# Changing a minibinder for a phage tail assembly protein

The target is a phage tail assembly protein from Allobaculum stercoricanis, possibly a single domain of it.

Target sequence: MAQKFSFKKLKKAIFPVELPDGTTVTLREPTKAELEAINDAGQQEDMVSLLALALSANLEGKTFSAEDFDEFSVTELLQFSQAYTDFINELYPKN

Starting binder, the first reference: SMTPEEFMRIFSERAAEFAEQGNPYYRMAVYFTLALFRLFAREMEEAAERGGLTEEERREREELQRALREFEELREELNA

Every structure and binding outcome here comes from prediction, and nothing was measured.

1. Q: How does the binder fare with Arg14→Glu/Glu17→Gln/Arg75→Phe? A: Predicted binding is essentially unchanged, and the reference stays. In the first helix, Glu14 trades a salt bridge with target Asp86 for a hydrogen bond to target Gln82, despite the like charge nearby, while Gln17 only grazes the target. In the third helix, Phe75 loses the salt bridge to target Glu45. The pose shifts, which may compensate for the lost charge pairs.

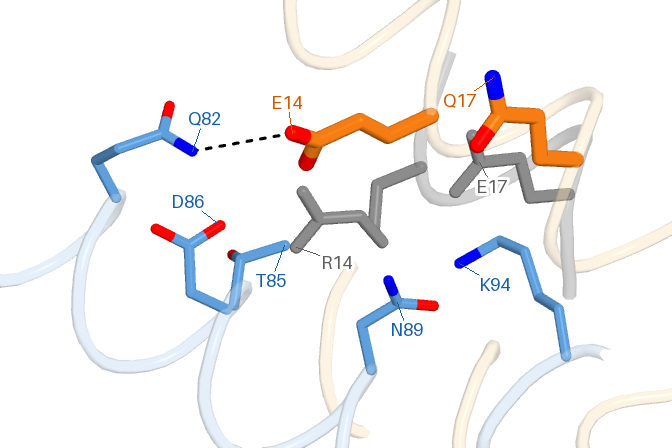
Arg14→Glu/Glu17→Gln near target Gln82, Asp86 and Asn89, with old side chains gray, new ones orange and target residues blue. In every panel, a dashed line is a polar contact in that particular model; the discussion ignores those that don't recur across predictions.

2. Q: What follows from Phe18→Leu/Ala41→Gln/Arg75→Glu? A: This mutant ranks worse and is dropped. The model cannot place it reliably, so only the old contacts offer clues. Phe18, in the first helix, lay against target Ile88 and Asn89, whereas Ala41 had no lasting contact. A smaller side chain at 18 may cover less surface, and Glu75 could repel target Glu45.

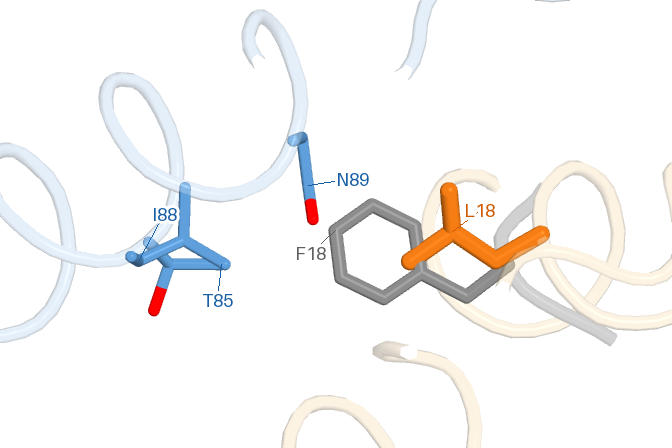
Phe18→Leu beside target Thr85, Ile88 and Asn89.

3. Q: What about Asn23→Arg/Arg27→Val/Phe32→Leu? A: The mutant is much less likely to bind, by the model, and its position on the target is uncertain. In the reference, loop residue Asn23 meets target Tyr92 and Arg27 meets target Asn39. Phe32, in the second helix, occupies a mostly hydrophobic patch of target Leu50, Leu51, Ser81 and Tyr84. Leucine may underfill it, though the three changes cannot be separated.

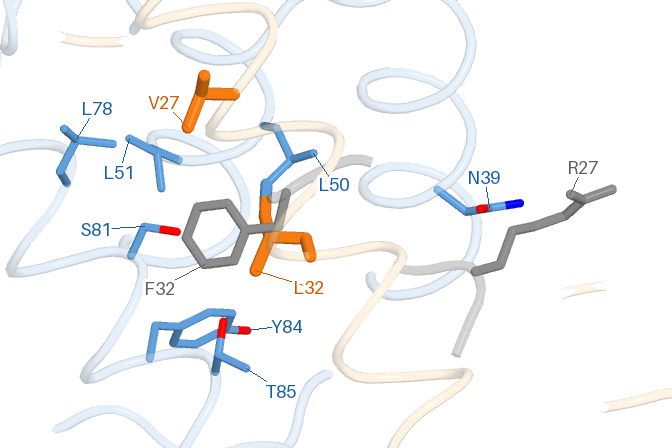
Phe32→Leu/Arg27→Val with target Asn39, Leu50, Leu51 and Tyr84.

4. Q: How does Ile10→Lys/Tyr25→Val/Met28→Gly compare? A: Predicted binding is reduced, with no dependable pose. Ile10 only brushed target Gln82, but loop residue Tyr25 hydrogen-bonded to target Glu29 and lay against target Leu35, Ile88 and Leu91. Nearby Met28 covered target Leu35, Ile38 and Ile88. Shrinking both probably empties a hydrophobic cluster, and glycine may also loosen the second helix.

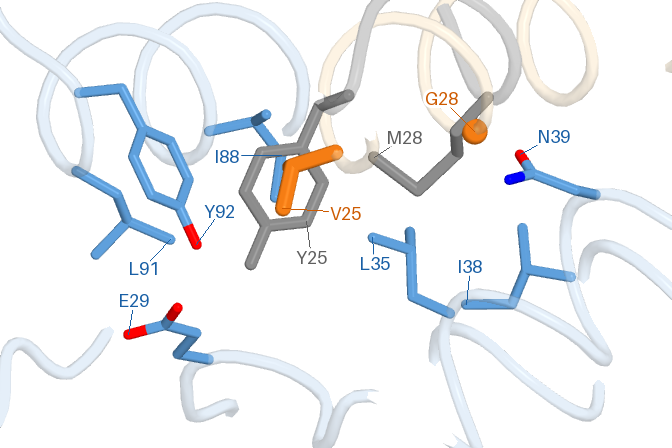
Tyr25→Val/Met28→Gly among target Glu29, Leu35, Ile38 and Ile88.

5. Q: Where does Phe7→Val/Phe11→His/Ala35→Asn land? A: It ranks better and becomes the reference. In the first helix, Val7 gives up contact with target Leu78, and His11 keeps target Gln82 and Thr85 while leaving Ser81. Asn35 touches target Met47, as alanine did, and Tyr25 gains target Pro30. Histidine may suit its polar neighbors better than phenylalanine, but the contacts do not clearly explain the gain.

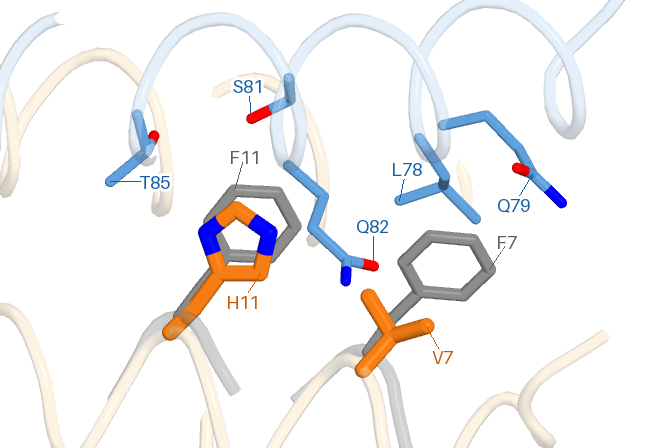
Phe11→His/Phe7→Val near target Leu78, Gln82 and Thr85.

6. Q: What does Phe40→Leu, in the second helix, do on its own? A: Predicted binding is greatly improved, and Leu40 is carried forward. Both side chains touch target Leu78, so the difference shows up around them. Phe32 now reaches target Ile88, Asn35 hydrogen-bonds to target Ser81, and Leu39 meets target Leu78 as Leu36 leaves it. The smaller hydrophobic side chain plausibly lets the whole helix settle more snugly.

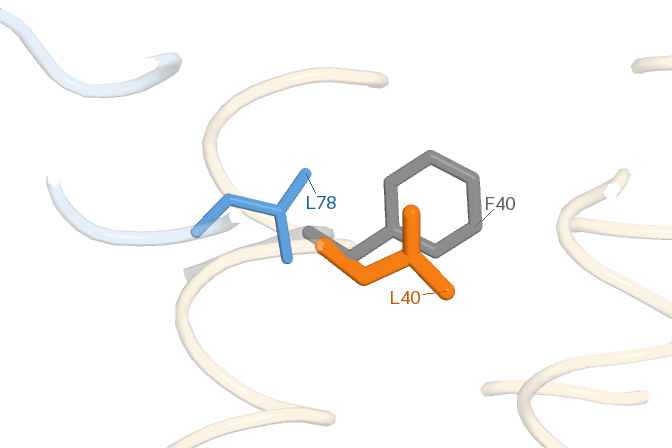
Phe40→Leu at target Leu78, with the old binder laid onto the new pose.

7. Q: What happens with Asn23→Tyr/Tyr31→Thr/Asn35→His? A: It ranks far below the reference, and the model finds no convincing arrangement. The changes replace the loop residue touching target Tyr92, the ring lying over target Asn39, Gly42 and Gln43, and the hydrogen-bond partner of target Ser81. Histidine could be too bulky beside target Met47, or the loop may need its asparagine.

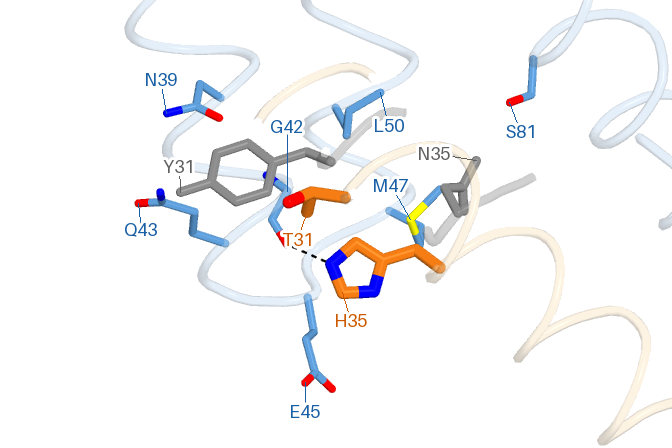
Tyr31→Thr/Asn35→His near target Asn39, Gly42, Met47 and Ser81.

8. Q: How does the second helix take Phe32→Leu/Leu36→Phe/Leu40→Phe? A: Predicted binding is sharply reduced. Leu32 touches target Met47 and Leu50 but abandons target Leu51, Ala54, Tyr84 and Ile88. Phe36 spreads over target Met47, Leu77, Leu78 and Ser81, and the hydrogen bond from Asn35 disappears. Phe40 reverses the previous gain, so it is a likely contributor, perhaps along with the underfilled patch at 32.

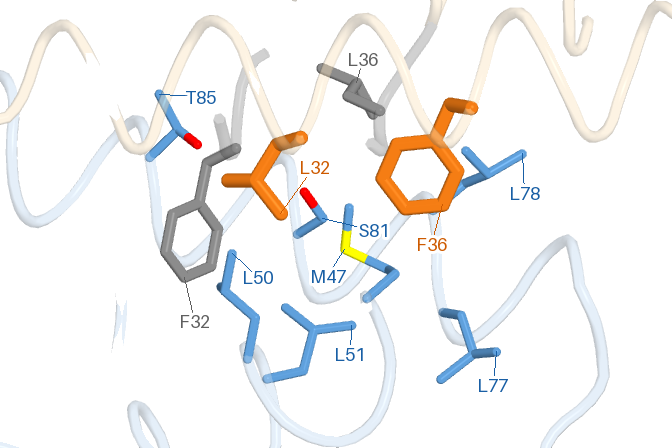
Phe32→Leu/Leu36→Phe against target Met47, Leu50, Leu51 and Leu78.

9. Q: What is the effect of Phe18→Met/Met28→Leu/Tyr31→Ala? A: The model rates this mutant much less likely to bind. Leu28 preserves methionine's contacts, including the backbone hydrogen bond to target Asn39. However, Met18 loses target Ile88, Ala31 only skims target Gly42 and Leu50, and Phe32 slips off target Ala54 and Ile88. Thinner hydrophobic coverage around Ile88 is a possible cause.

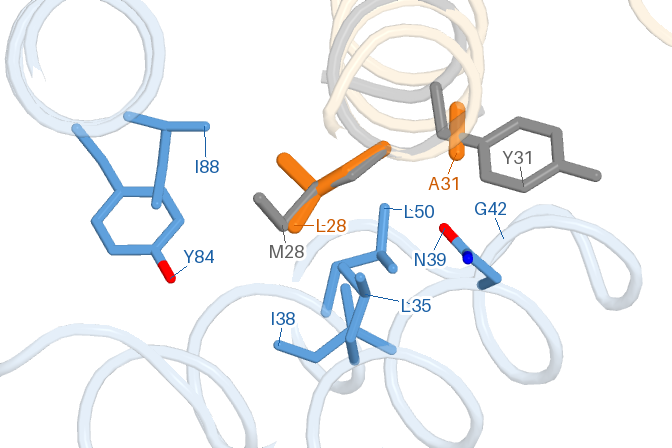
Met28→Leu/Tyr31→Ala by target Leu35, Ile38, Gly42 and Ile88.

10. Q: And Asn23→Leu/Glu43→Phe/Arg75→Lys? A: It ranks far worse, with no trustworthy pose. Glu43 had hydrogen-bonded to target Thr75, which phenylalanine cannot do. Arg75 had paired with target Glu45 and bonded to the backbone of target Gly42 and Gln43, a network lysine may not reproduce. Yet Phe75 was tolerated in mutant 1, while every replacement of Asn23 has accompanied a large drop, so the loop is also suspect.

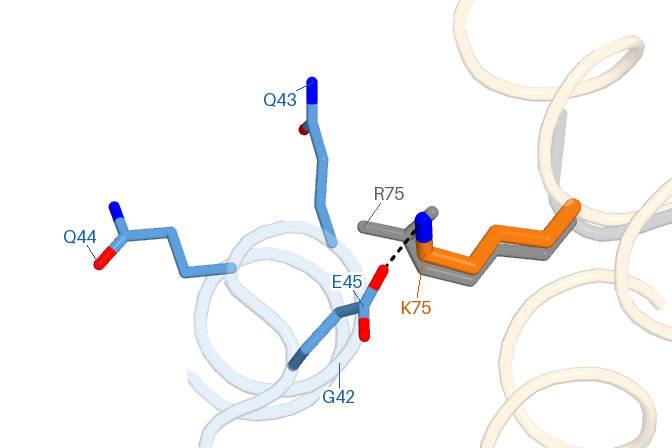
Arg75→Lys near target Gly42, Gln43 and Glu45.

11. Q: What comes of Leu36→Val/Leu39→Ser/Arg42→Ala, all in the second helix? A: Predicted binding falls steeply. Val36 still meets target Ser81 and Gln82 and adds Leu78, but Ser39 loses target Leu77, and Ala42 hardly reaches target Val74. Phe32 also leaves target Ala54 and Ile88. A small polar serine is probably a poor match for this run of hydrophobic target side chains.

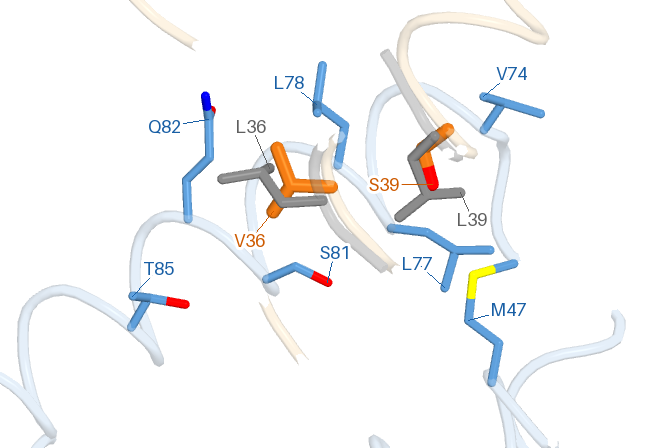
Leu36→Val/Leu39→Ser facing target Val74, Leu77, Leu78 and Ser81.

12. Q: How does Val7→Tyr/Asn35→Ala/Glu72→Arg perform? A: The mutant is more likely to bind, by the model, and takes over as the reference. Tyr7 reaches target Leu78, which valine did not. Ala35 gives up the hydrogen bond to target Ser81 but sits against target Glu45 and Met47. In the third helix, Arg72 replaces an unengaged acid and forms a salt bridge with target Glu45. His11 also gains a hydrogen bond to target Gln82. Better coverage and charge matching may both contribute.

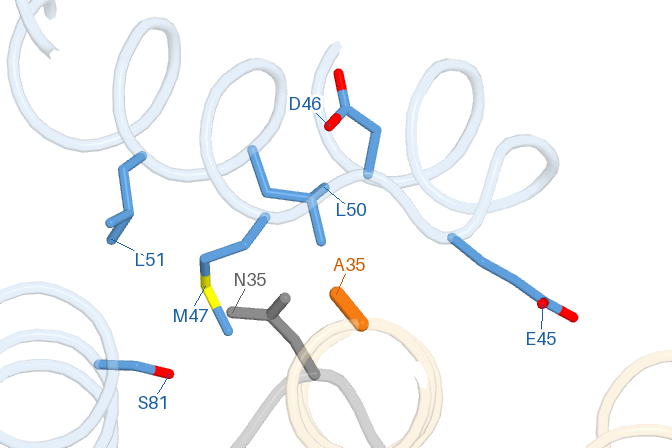
Asn35→Ala beside target Glu45, Met47 and Ser81.

13. Q: What results from Gly22→Thr/Phe32→Trp/Arg72→Gln? A: This one ranks worse. Trp32 touches more of the target, adding Met47, Leu51, Ala54 and a hydrogen bond to the Ser81 backbone. Meanwhile Gln72 loses the salt bridge to target Glu45, and Thr22 loses glycine's light touch on target Tyr92. The lost charge pair, a strained loop or crowding by tryptophan could each outweigh the extra contact.

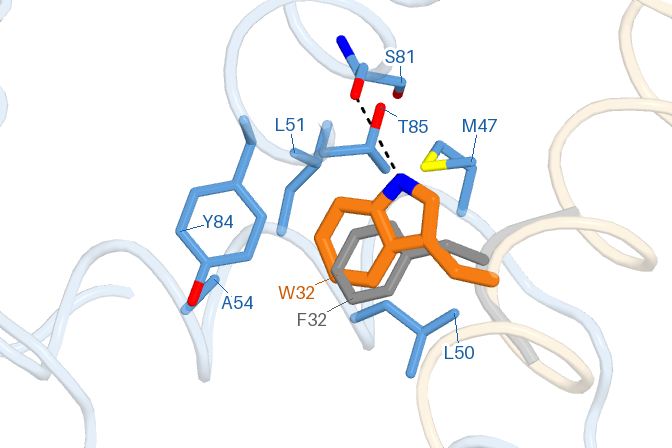
Phe32→Trp among target Met47, Leu50, Leu51, Ser81 and Tyr84.

14. Q: Does Gly51→Arg, in the loop after the second helix, make a difference? A: Predicted binding is about the same, so the reference is retained. Neither residue makes lasting contact with the target, which probably explains why the added size and charge matter so little.

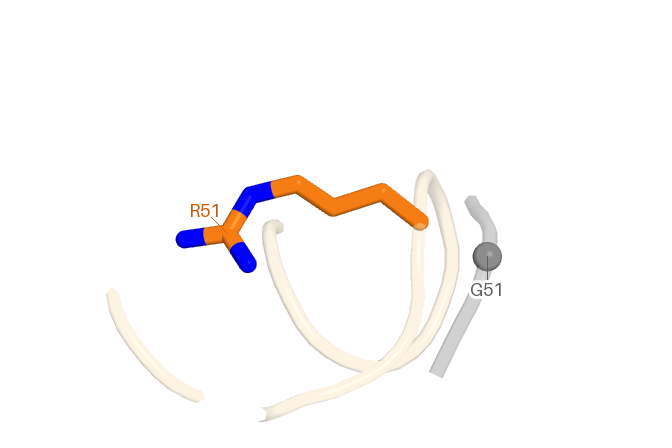
Gly51→Arg, with no target residue close enough to be drawn.

15. Q: What about Glu43→Ile in the second helix? A: It ranks level with the reference and is not adopted. Isoleucine keeps the contact with target Val74 and adds target Leu78. Although its chemistry suits those hydrophobic neighbors, the extra contact brings no clear predicted benefit, perhaps because it lies at the rim of the interface.

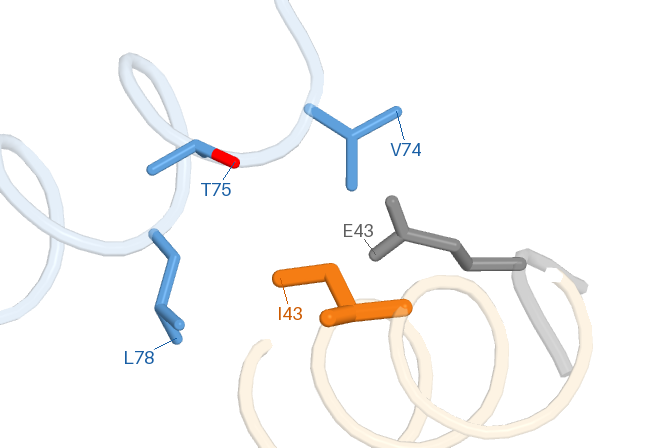
Glu43→Ile near target Val74, Thr75 and Leu78.

16. Q: How does Tyr31→Asp alone compare? A: Predicted binding is virtually unchanged, and Tyr31 stays. Aspartate still touches target Gly42 but loses target Asn39 and the hydrogen bond to target Gln43, while Phe32 picks up target Met47. The ring appears dispensable here, which suggests that the accompanying changes mattered in mutants 7 and 9, although threonine and alanine were never tested alone.

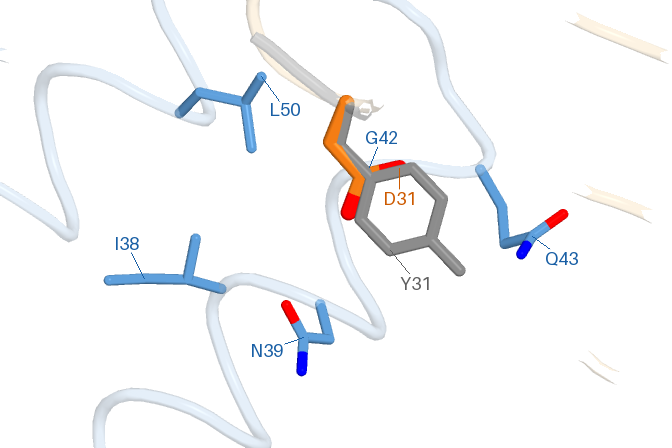
Tyr31→Asp by target Asn39, Gly42 and Gln43.

17. Q: Where does Met28→Ile/Leu39→Ala/Arg72→Tyr fall? A: It ranks much worse. Ile28 holds target Leu35 and Ile38 but no longer reaches Ile88. Ala39 withdraws from target Val74, Leu77 and Leu78, and Tyr72 replaces the salt bridge to target Glu45 with a hydrogen bond. Together with mutant 11, this hints that position 39 needs a sizable hydrophobic side chain.

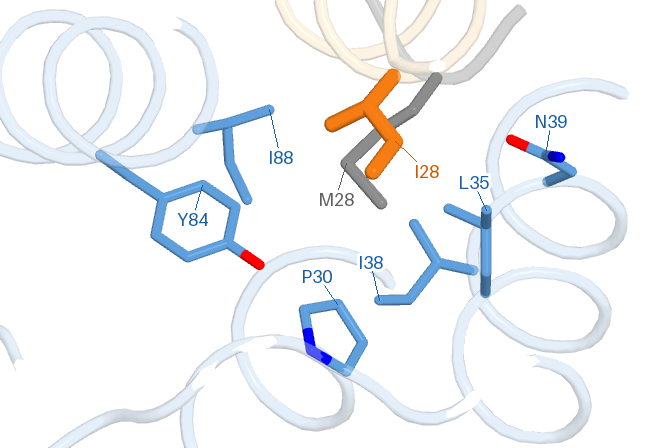
Met28→Ile among target Leu35, Ile38 and Ile88.

18. Q: What is the outcome of Arg14→Met/Arg27→Gln/Gly51→Arg? A: The mutant is about as likely to bind, by the model, and the reference stands. Met14 rests against target Thr85, having lost the hydrogen bond to it and the salt bridge to target Asp86. Gln27 adds a hydrogen bond to target Asn39, and Arg51 remains out of contact. As in mutant 1, the Asp86 pairing seems replaceable.

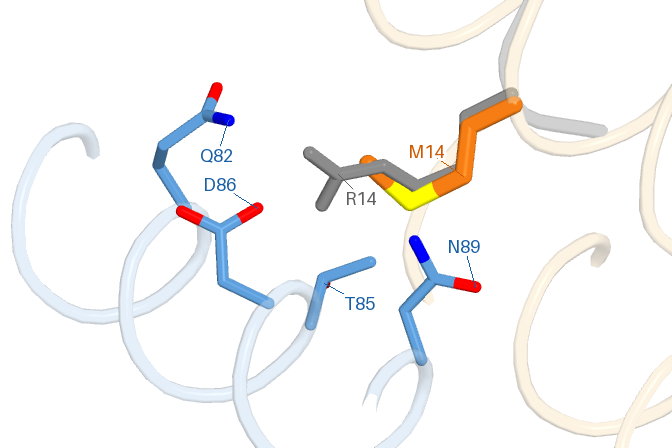
Arg14→Met near target Thr85 and Asp86.

19. Q: How does the binder fare with Tyr7→Glu/Tyr25→His/Arg38→Thr? A: Predicted binding is strongly reduced. Glu7 scarcely reaches hydrophobic target Leu78. His25 keeps the hydrogen bond to target Glu29 but loses target Leu91, and Thr38, in the second helix, offers target Glu45 a hydrogen bond instead of a salt bridge. His11 and Arg14 also lose their hydrogen bonds to target Gln82 and Thr85. The drop may reflect several weakened sites at once.

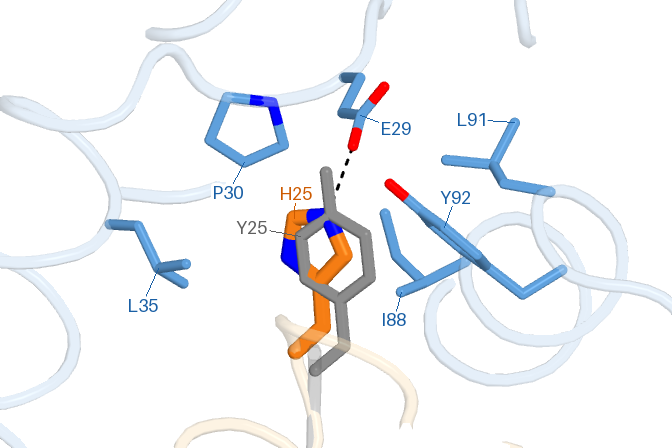
Tyr25→His with target Glu29, Leu35, Ile88 and Leu91.

The best design overall is mutant 12, which carries Phe7→Tyr/Phe11→His/Phe40→Leu/Glu72→Arg relative to the start. It ranks far better than the starting binder, and its predicted interface is confident.

Final sequence: SMTPEEYMRIHSERAAEFAEQGNPYYRMAVYFTLALFRLLAREMEEAAERGGLTEEERREREELQRALREFRELREELNA

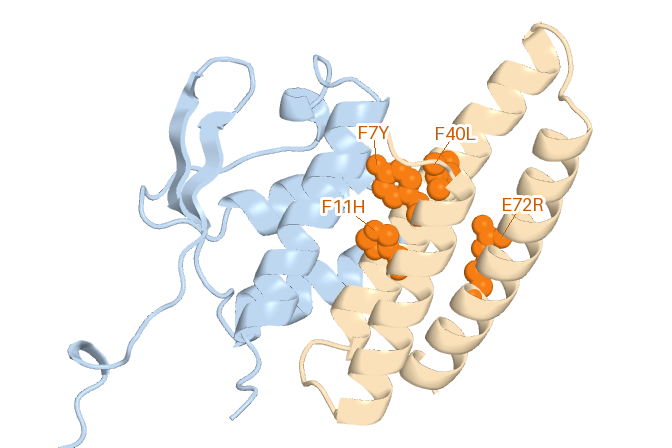
The final complex, with the target pale blue, the binder pale orange and side chains that differ from the start as orange spheres.

The predictions favor a binder that covers this target's hydrophobic surface with well-sized side chains. Binder Tyr25 and Met28 cover the cluster around target Leu35 and Ile88, with the tyrosine also bonding to target Glu29. Binder Phe32 sits against target Leu50 and Tyr84, and binder Leu36, Leu39, Leu40 and Tyr7 surround target Leu78. Leucine rather than phenylalanine at 40 is the only gain traced to a single change.

Around this core, the model favors arginines at binder positions 38, 72 and 75 facing target Glu45, histidine at 11 beside target Gln82, a small residue at 35, and retaining Phe18 and Asn23. Binder positions 14, 31, 43 and 51 tolerate at least some substitution. The changes to avoid, judging mostly from combined mutants, are shrinking 25, 28 or 39, resizing Phe32, replacing Asn23 and putting an aromatic ring back at 40.